The starting design was a 94-residue helical minibinder that lay with its first and third helices against a bacterial restriction system protein containing an Mrr-like N-terminal domain. All structures and outcomes here were computed predictions, and none was tested experimentally.

Target sequence: MYPAYEEIQKPFLKEIIRRGGRTRPSDRNENGLSMYDALADYFNLSKEAREMTIYENGKARFKWHNMVRWVRNDCRKNGYLVSPSRHGIWEISEYGKRICK

Starting design: SEEEVEQLLDQVESAIQQDQEVGEQMGDDPQQMAQSLQQIGQLLQQMEQLFQQLEQLPIEDPELQEKYKEYLTMFQDSQSAFKDDLEKLKKALQ

Structure prediction before any mutation:
Amino acid sequence: MYPAYEEIQKPFLKEIIRRGGRTRPSDRNENGLSMYDALADYFNLSKEAREMTIYENGKARFKWHNMVRWVRNDCRKNGYLVSPSRHGIWEISEYGKRICK
Amino acid sequence: SEEEVEQLLDQVESAIQQDQEVGEQMGDDPQQMAQSLQQIGQLLQQMEQLFQQLEQLPIEDPELQEKYKEYLTMFQDSQSAFKDDLEKLKKALQ
Repeated sequence: MYPAYEEIQKPFLKEIIRRGGRTRPSDRNENGLSMYDALADYFNLSKEAREMTIYENGKARFKWHNMVRWVRNDCRKNGYLVSPSRHGIWEISEYGKRICK
Repeated sequence: SEEEVEQLLDQVESAIQQDQEVGEQMGDDPQQMAQSLQQIGQLLQQMEQLFQQLEQLPIEDPELQEKYKEYLTMFQDSQSAFKDDLEKLKKALQ
């Protein structure tokens, strides 16, 4: 149903590249899609998978959004994203561009 | 205990996710920025208190040690971003 975390990493970085290397996750691409929706389309996630929620400290979150955020966190840890950055800005580093080729 | 460490790290993780969600919705509108930064400031205070509690507990499990280090880095990165975003808000209100 969901891709493995490792499978999300390159499509995630490539979508940032398509957007010019820097995006907010809520920014809409040329097809009107957020980062979350663009990646969901790439993996052909069902409506059920996109809407599945998890519960943390009394707050419901979409599981898919949570998974993408952790992929982003891993990418940042590995040096594929510019860090530190302003809140809500996802920007690919030069190293991140290289691992996508 | 290891159980206490895990529970505190789960609370840090939840605060990190909330911080990121608020940051994702932060646009360039000064009023919206101010509200988002107020929320992020409260989350940073919460995380600071959680890290103060974690510092008082031995963490012997290597996986928990790595999680602690990762979350501490994310907390410190958010503190840096918070200062930068406050400067942007201050200029926008001039």

Binder helix 1 ran past target Arg61, Arg69 and Trp70, while helix 3 reached from target Trp70, Arg76 and Lys77 to the target loop carrying Arg86 and His87. Helix 2 also touched that loop. Mutated residues below always belong to the binder.

## Candidate 1

The mutations p.Glu24Ser and p.Ser78Asp replaced a helix 1 glutamate contacting target Pro25, Tyr36 and Arg69, and a helix 3 serine hydrogen-bonded to target His87. The candidate scored below the starting design and could not be placed reliably. Serine may have been a poor substitute because it cannot form a salt bridge with target Arg69.

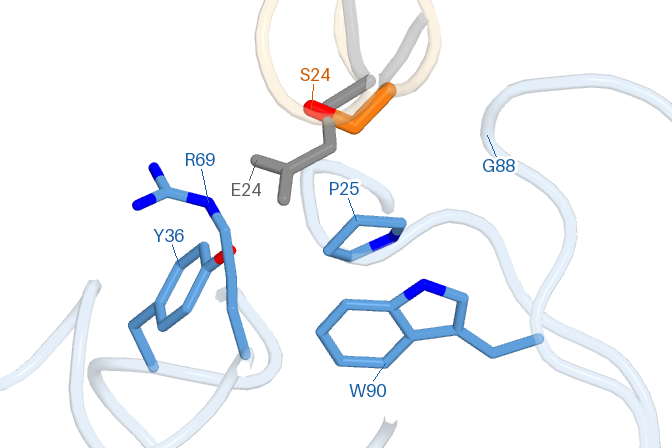
The p.Glu24Ser mutation overlaid on the earlier pose, with the old side chain gray, the new one orange, and target residues including Pro25, Tyr36 and Arg69 blue. The close-ups each come from a single predicted structure, whose polar contacts are dashed; the description keeps to bonds found in a majority of the models.

## Candidate 2

Here p.Glu13Asn, p.Glu70Ser and p.Asp85Tyr removed acids that respectively touched target Trp70, paired with target Lys77, and engaged target Arg86 and His87. The predicted effect was strongly negative, with no dependable pose. Losing negative charge opposite a basic surface was a plausible cause.

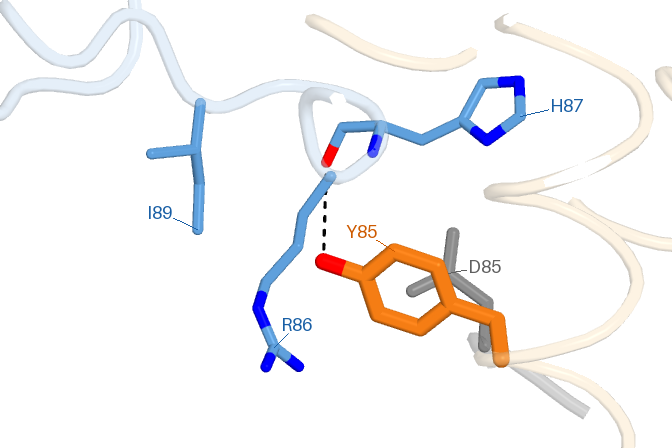
The p.Asp85Tyr mutation beside target Arg86 and His87.

## Candidate 3

The mutation p.Glu21Gln neutralized a partner of target Arg61 and Arg69, while p.Ile40Met and p.Ser78Ile altered neighbors of target His87. A large predicted loss followed, and the binder's placement became uncertain. Glutamine lacks the charge for salt bridges and isoleucine the hydroxyl for hydrogen bonding, so either could have contributed.

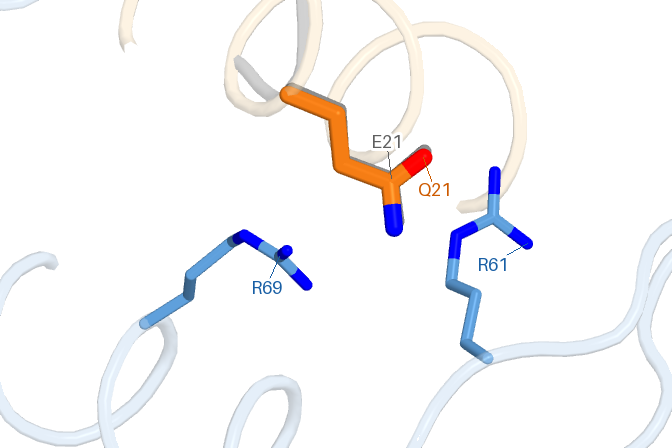
The p.Glu21Gln mutation overlaid on the earlier pose, near target Arg61 and Arg69.

## Candidate 4

This candidate combined p.Gln11Ser, at a glancing contact with target Asn57, p.Glu21Asp, opposite target Arg61 and Arg69, and p.Ala81Leu, against target Arg86 and His87. It was predicted to impair binding and gave no trustworthy pose. Aspartate may have been too short, or leucine too bulky.

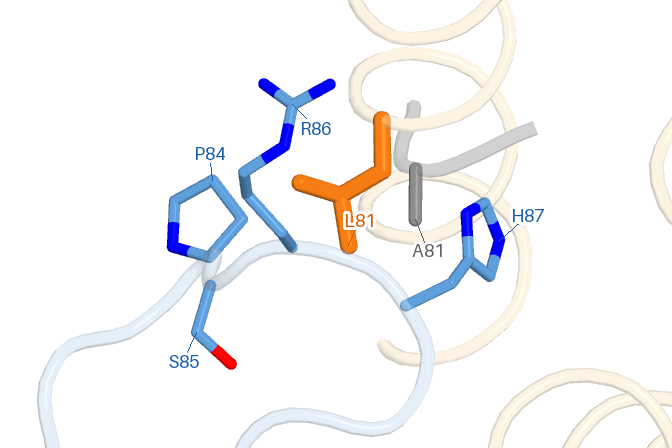
The p.Ala81Leu mutation beside the target loop from Pro84 to His87.

## Candidate 5

In helix 1, p.Gln20Tyr replaced a hydrogen-bond partner of target Asn73, while p.Asp19Thr and p.Gly23Lys changed residues that brushed target His87. The candidate scored far below the current lead. Its contacts were unresolved, but added bulk and positive charge may have suited this arginine-rich site poorly.

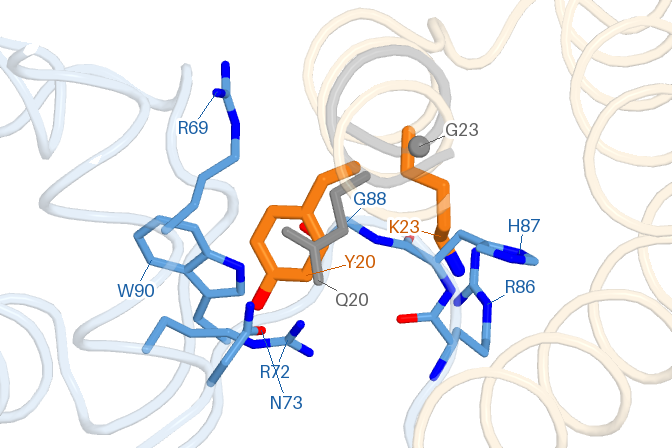
The p.Gln20Tyr and p.Gly23Lys mutations overlaid on the earlier pose, near target Arg69, Asn73 and His87.

## Candidate 6

Along helix 3, p.Tyr71His, p.Asp77Gly and p.Asp85Asn altered a ring resting on target Trp70 and acids paired with target Arg76 and Arg86. Binding was predicted to weaken greatly, and no clear pose emerged. Lost salt bridges were a likely factor, and glycine may also have loosened the helix.

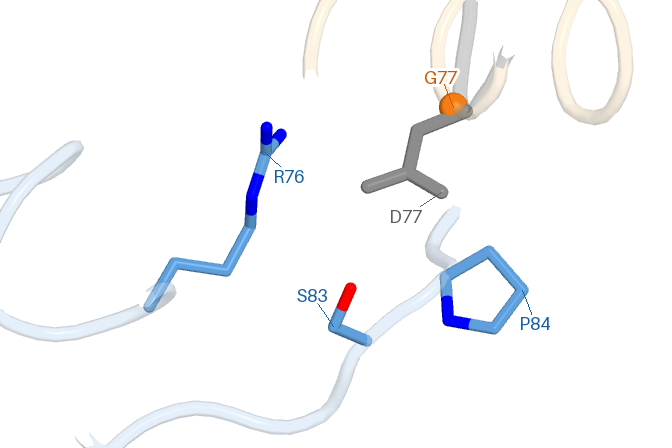
The p.Asp77Gly mutation overlaid on the earlier pose, near target Arg76 and Ser83.

## Candidate 7

The mutations p.Gln18Asp and p.Gly23Asn changed peripheral residues, the former grazing target Lys59 and Arg61, the latter target His87 and Gly88. The predicted effect was negative. Asp18 formed salt bridges with both basic neighbors and Asn23 hydrogen-bonded to target His87, yet binder Ile40, Ser78 and Ala81 lost contacts with that histidine. The new bonds apparently did not repay the disturbance.

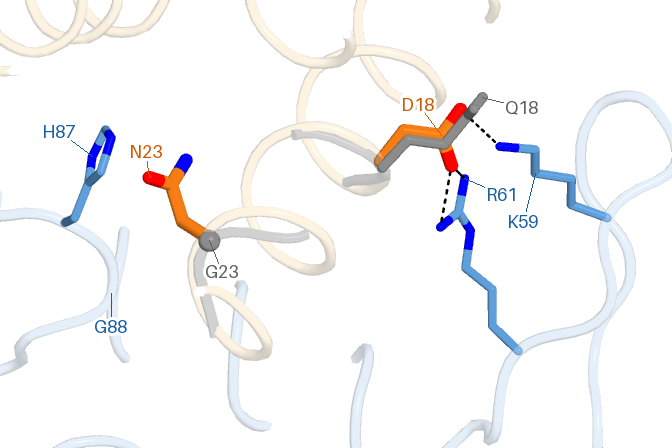
The p.Gln18Asp and p.Gly23Asn mutations with target Lys59, Arg61 and His87.

## Candidate 8

Next came p.Ser14Glu, p.Gln17Glu and p.Glu70Asp. Ser14 had hydrogen-bonded to target Asn57, Gln17 had contacted target Arg61, Arg69 and Trp70, and Glu70 had paired with target Lys77 close to target Asp74. The combination was predicted to improve binding and became the current lead.

Both new glutamates formed salt bridges with target Arg61, and Glu17 hydrogen-bonded to target Trp70. The shorter Asp70 kept its salt bridge while avoiding the target's acidic Asp74. Together these changes seemingly outweighed proximity to target Glu56 and a lost bridge between binder Asp85 and target Arg86.

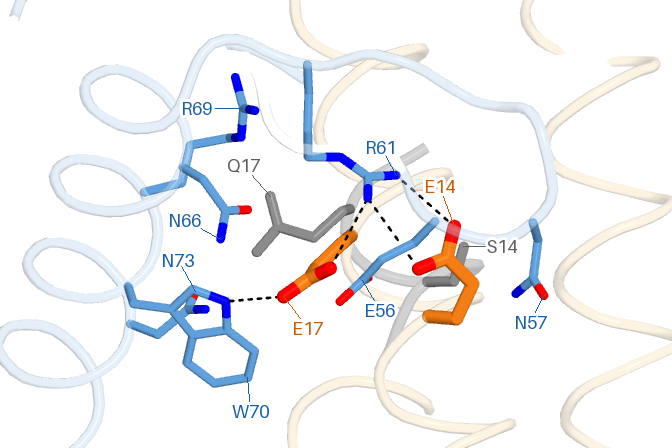
The p.Gln17Glu and p.Ser14Glu mutations with target Glu56, Arg61 and Trp70.

## Candidate 9

The mutations p.Asp70Gly, p.Tyr71Gln and p.Lys88Gly replaced side chains lying against target Lys77, Trp70 and Arg86, respectively. The result was a predicted loss. Gly70 and Gln71 made no persistent contact, and Gly88 only skimmed target Arg86, suggesting that helix 3 had lost support at both ends of its contact surface.

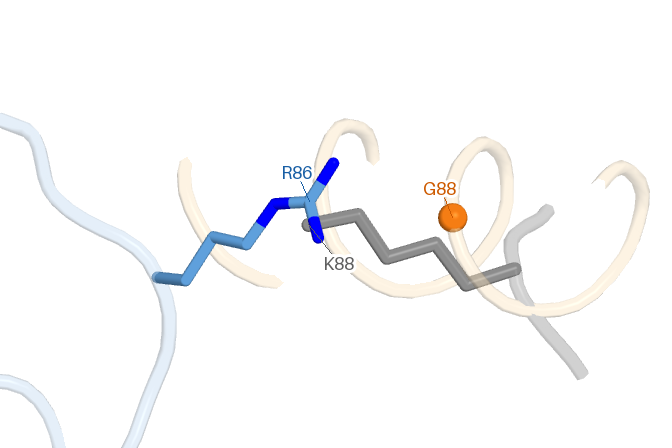
The p.Lys88Gly mutation beside target Arg86.

## Candidate 10

Salt-bridging acids were exchanged by p.Glu21Ala, opposite target Arg61 and Arg69, p.Asp28Gln, in a loop opposite target Arg24, and p.Asp77Pro, opposite target Arg76. The set was predicted to impair binding severely and left the pose undetermined. Beyond the lost charges, proline probably distorted helix 3.

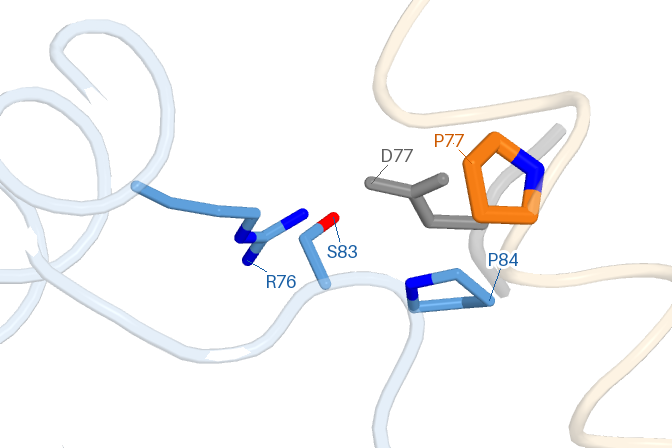
The p.Asp77Pro mutation overlaid on the earlier pose, near target Arg76, Ser83 and Pro84.

## Candidate 11

Here p.Glu21Trp replaced the acid between target Arg61 and Arg69, and p.Gly23Tyr and p.Ile40Thr changed residues bordering target His87. The predicted loss was large, with no reliable placement. The aromatic rings may have crowded the interface while a useful charge disappeared.

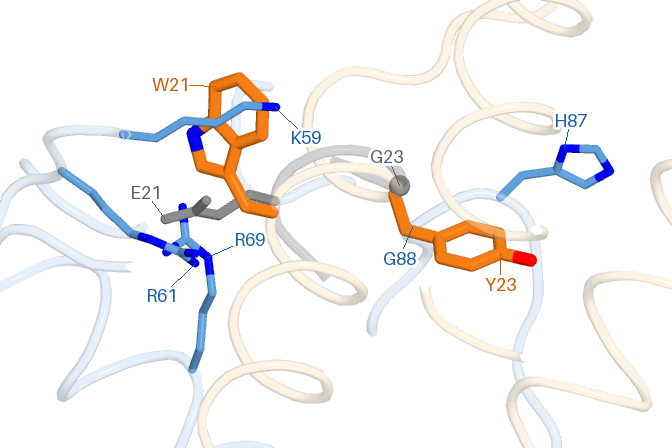
The p.Glu21Trp and p.Gly23Tyr mutations with target Arg61, Arg69 and His87.

## Candidate 12

This candidate carried p.Glu13Lys, against target Trp70, p.Asp19Gly, at the fringe of target His87, and p.Glu21Gln, facing target Arg61 and Arg69. It scored below the current lead. Lys13 kept the tryptophan contact, Gly19 had no lasting contact, and Gln21 merely rested against target Arg61, which also lost its bridge to binder Glu14. Weaker charge pairing was the likeliest explanation.

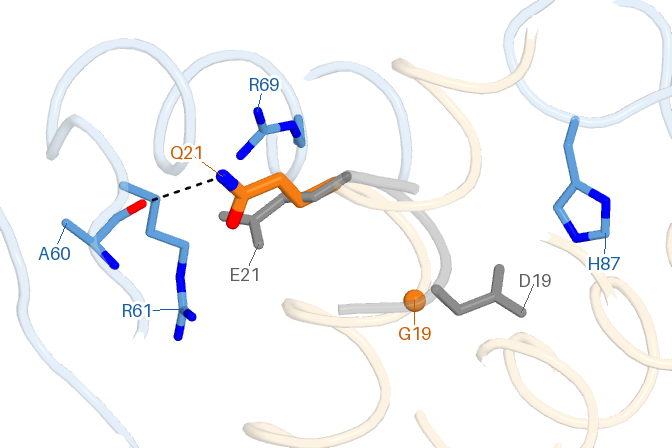
The p.Glu21Gln and p.Asp19Gly mutations with target Arg61, Arg69 and His87.

## Candidate 13

The mutation p.Glu17Asp shortened an acid contacting target Arg61 and Trp70, p.Glu24Asp shortened one contacting target Pro25, Tyr36 and Arg69, and p.Met26Ile changed a neighbor of target Arg24 and His87. Together they were predicted to weaken binding. Ile26 still touched the histidine and Asp17 gained a bridge to target Arg69, but binder Asp24 and Glu21 no longer paired with that arginine. Reach therefore seemed to matter as well as charge.

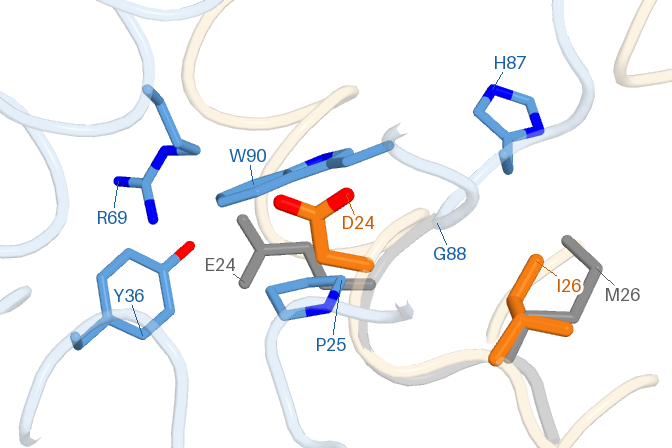
The p.Glu24Asp and p.Met26Ile mutations with target Tyr36, Arg69 and His87.

## Candidate 14

Both p.Glu14Trp and p.Glu21Gln removed partners of target Arg61, the latter also of target Arg69, while p.Asp70Glu lengthened the partner of target Lys77. The predicted effect was negative. Trp14 lay against target Glu56 and Asn57, Gln21 touched target Arg69, and Glu70 again approached target Asp74. Packing apparently could not replace the helix 1 salt bridges.

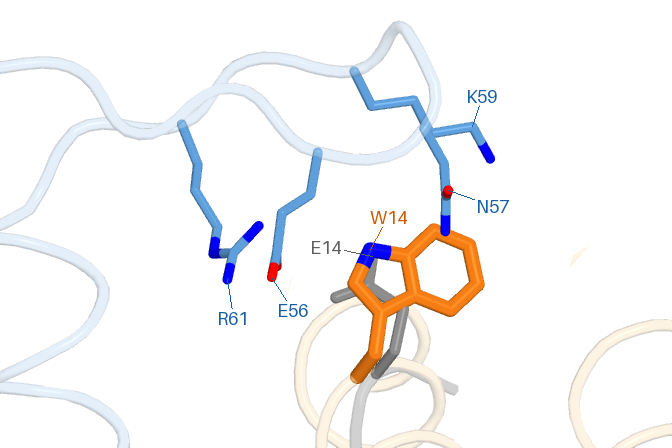
The p.Glu14Trp mutation with target Glu56, Asn57 and Arg61.

## Candidate 15

The mutations p.Gln20Asn, p.Glu21Trp and p.Ser78Leu altered polar contacts with target Asn73, the target Arg61 and Arg69 pair, and target His87, respectively. The candidate scored far below the current lead and lacked a credible pose. Bulky hydrophobic groups probably fitted these polar sites poorly, although the shorter amide could also have contributed.

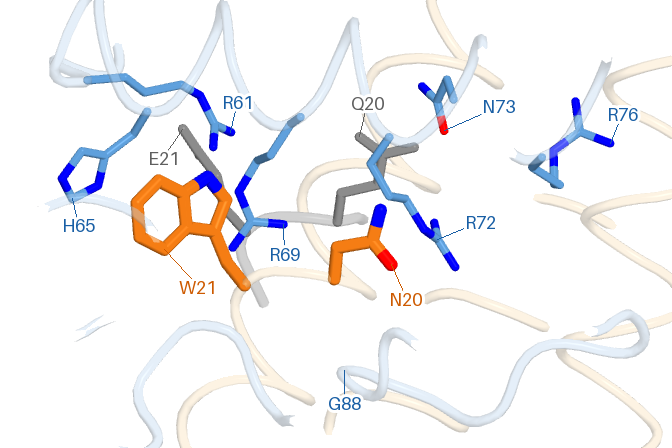
The p.Glu21Trp and p.Gln20Asn mutations with target Arg61, Arg69 and Asn73.

## Candidate 16

In helix 3, p.Thr73Ser changed a residue without a stable contact, and p.Lys88Glu reversed a positive charge lying against target Arg86. A predicted gain made this the current lead. Ser73 hydrogen-bonded to target Arg76, while Glu88 stayed against target Arg86, which regained its salt bridge with binder Asp85. Relief of repulsion plausibly helped, though neither mutation was tested alone.

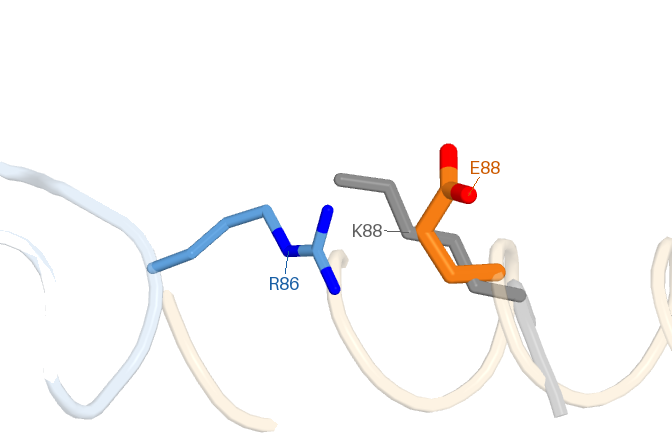
The p.Lys88Glu mutation beside target Arg86.

## Candidate 17

Here p.Gly23Leu added bulk near target His87 and Gly88, while p.Asp77Lys and p.Asp85Gln replaced the acids paired with target Arg76 and Arg86. Binding was predicted to weaken sharply. No pose was dependable, but lysine facing an arginine would likely have turned attraction into repulsion.

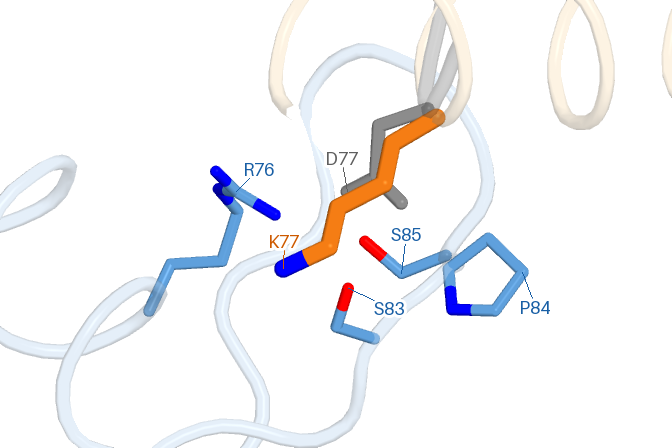
The p.Asp77Lys mutation overlaid on the earlier pose, near target Arg76 and Ser83.

## Candidate 18

The mutation p.Glu13Lys, against target Trp70, returned alongside p.Asp28Glu and p.Asp84Met, whose aspartates only just reached target Arg24 and Arg86. The set was predicted to strengthen binding and was carried forward.

Lys13 still lay on the tryptophan, the longer Glu28 formed a salt bridge with target Arg24, and Met84 stretched across target Pro84, Ser85 and Arg86. Better reach and loop packing were plausible causes. The part played by Lys13, also present in candidate 12, remained unclear.

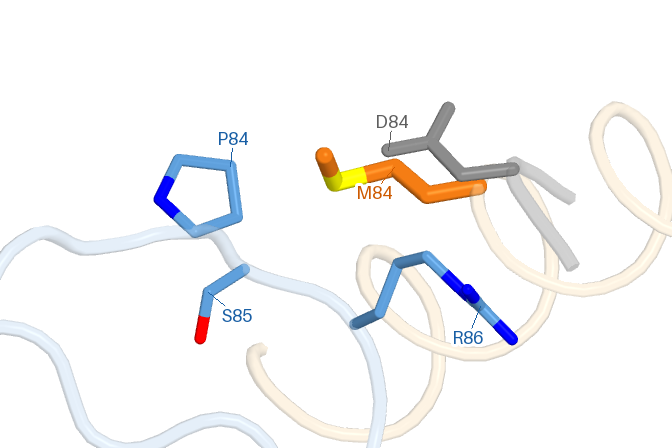
The p.Asp84Met mutation with target Pro84, Ser85 and Arg86.

## Candidate 19

The mutations p.Glu17Gln and p.Glu88Gln neutralized acids touching target Trp70 and Arg86. The predicted effect was neutral, and the current lead was retained. Gln17 hydrogen-bonded to target Trp70 and Asn66, and Gln88 remained against target Arg86, suggesting that neither position required a charge.

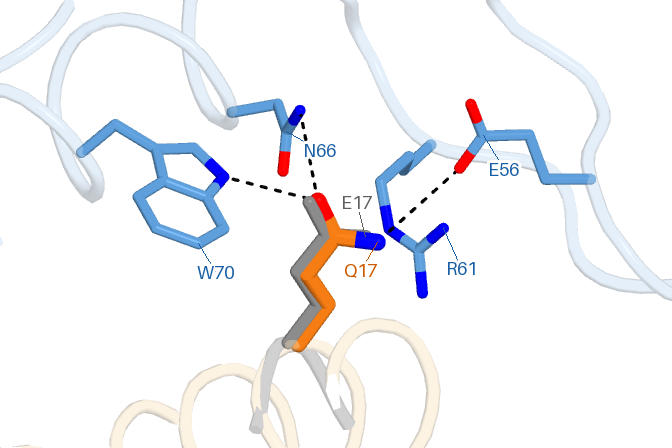
The p.Glu17Gln mutation with target Arg61, Asn66 and Trp70.

## The resulting design

Candidate 18 was the best overall and scored far above the starting design, with a confidently predicted interface. It carried p.Glu13Lys, p.Ser14Glu, p.Gln17Glu, p.Asp28Glu, p.Glu70Asp, p.Thr73Ser, p.Asp84Met and p.Lys88Glu.

Final design: SEEEVEQLLDQVKEAIEQDQEVGEQMGEDPQQMAQSLQQIGQLLQQMEQLFQQLEQLPIEDPELQEKYKDYLSMFQDSQSAFKMDLEELKKALQ

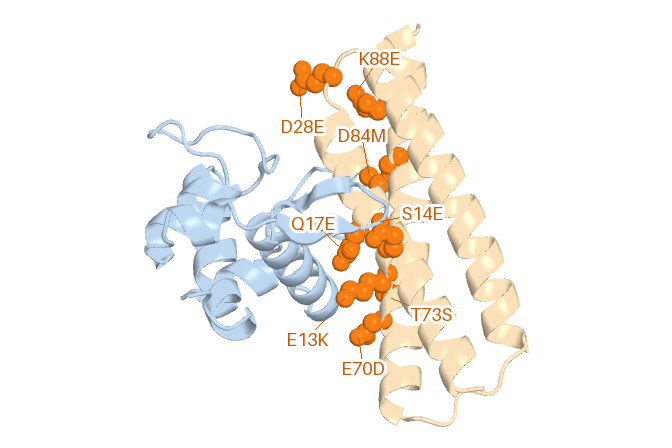
The final complex, with the target pale blue, the binder pale orange, and side chains differing from the start as orange spheres.

Because mutations always came in groups, preferences at single positions remained inferences. The predictions favored acids of suitable length facing the target's basic residues. On binder helix 1, these were glutamates at 14, 21 and 24 for target Arg61 and Arg69, followed by Glu28 in the loop for target Arg24. On helix 3, they were aspartates at 70, 77 and 85 for target Lys77, Arg76 and Arg86.

The favored interface also packed binder Tyr71 and Met74 against target Trp70, and binder Ile40, Ala81 and Met84 against the target loop from Pro84 to His87. Binder Gln20, Ser73 and Ser78 supplied hydrogen bonds, and positions 17 and 88 accepted glutamate or glutamine. The predictions disfavored removing the acids at binder positions 21, 77 and 85, shortening those at 21 and 24, enlarging Gly23, Ser78 or Ala81 around target His87, and putting glycine or proline into the contact face of helix 3.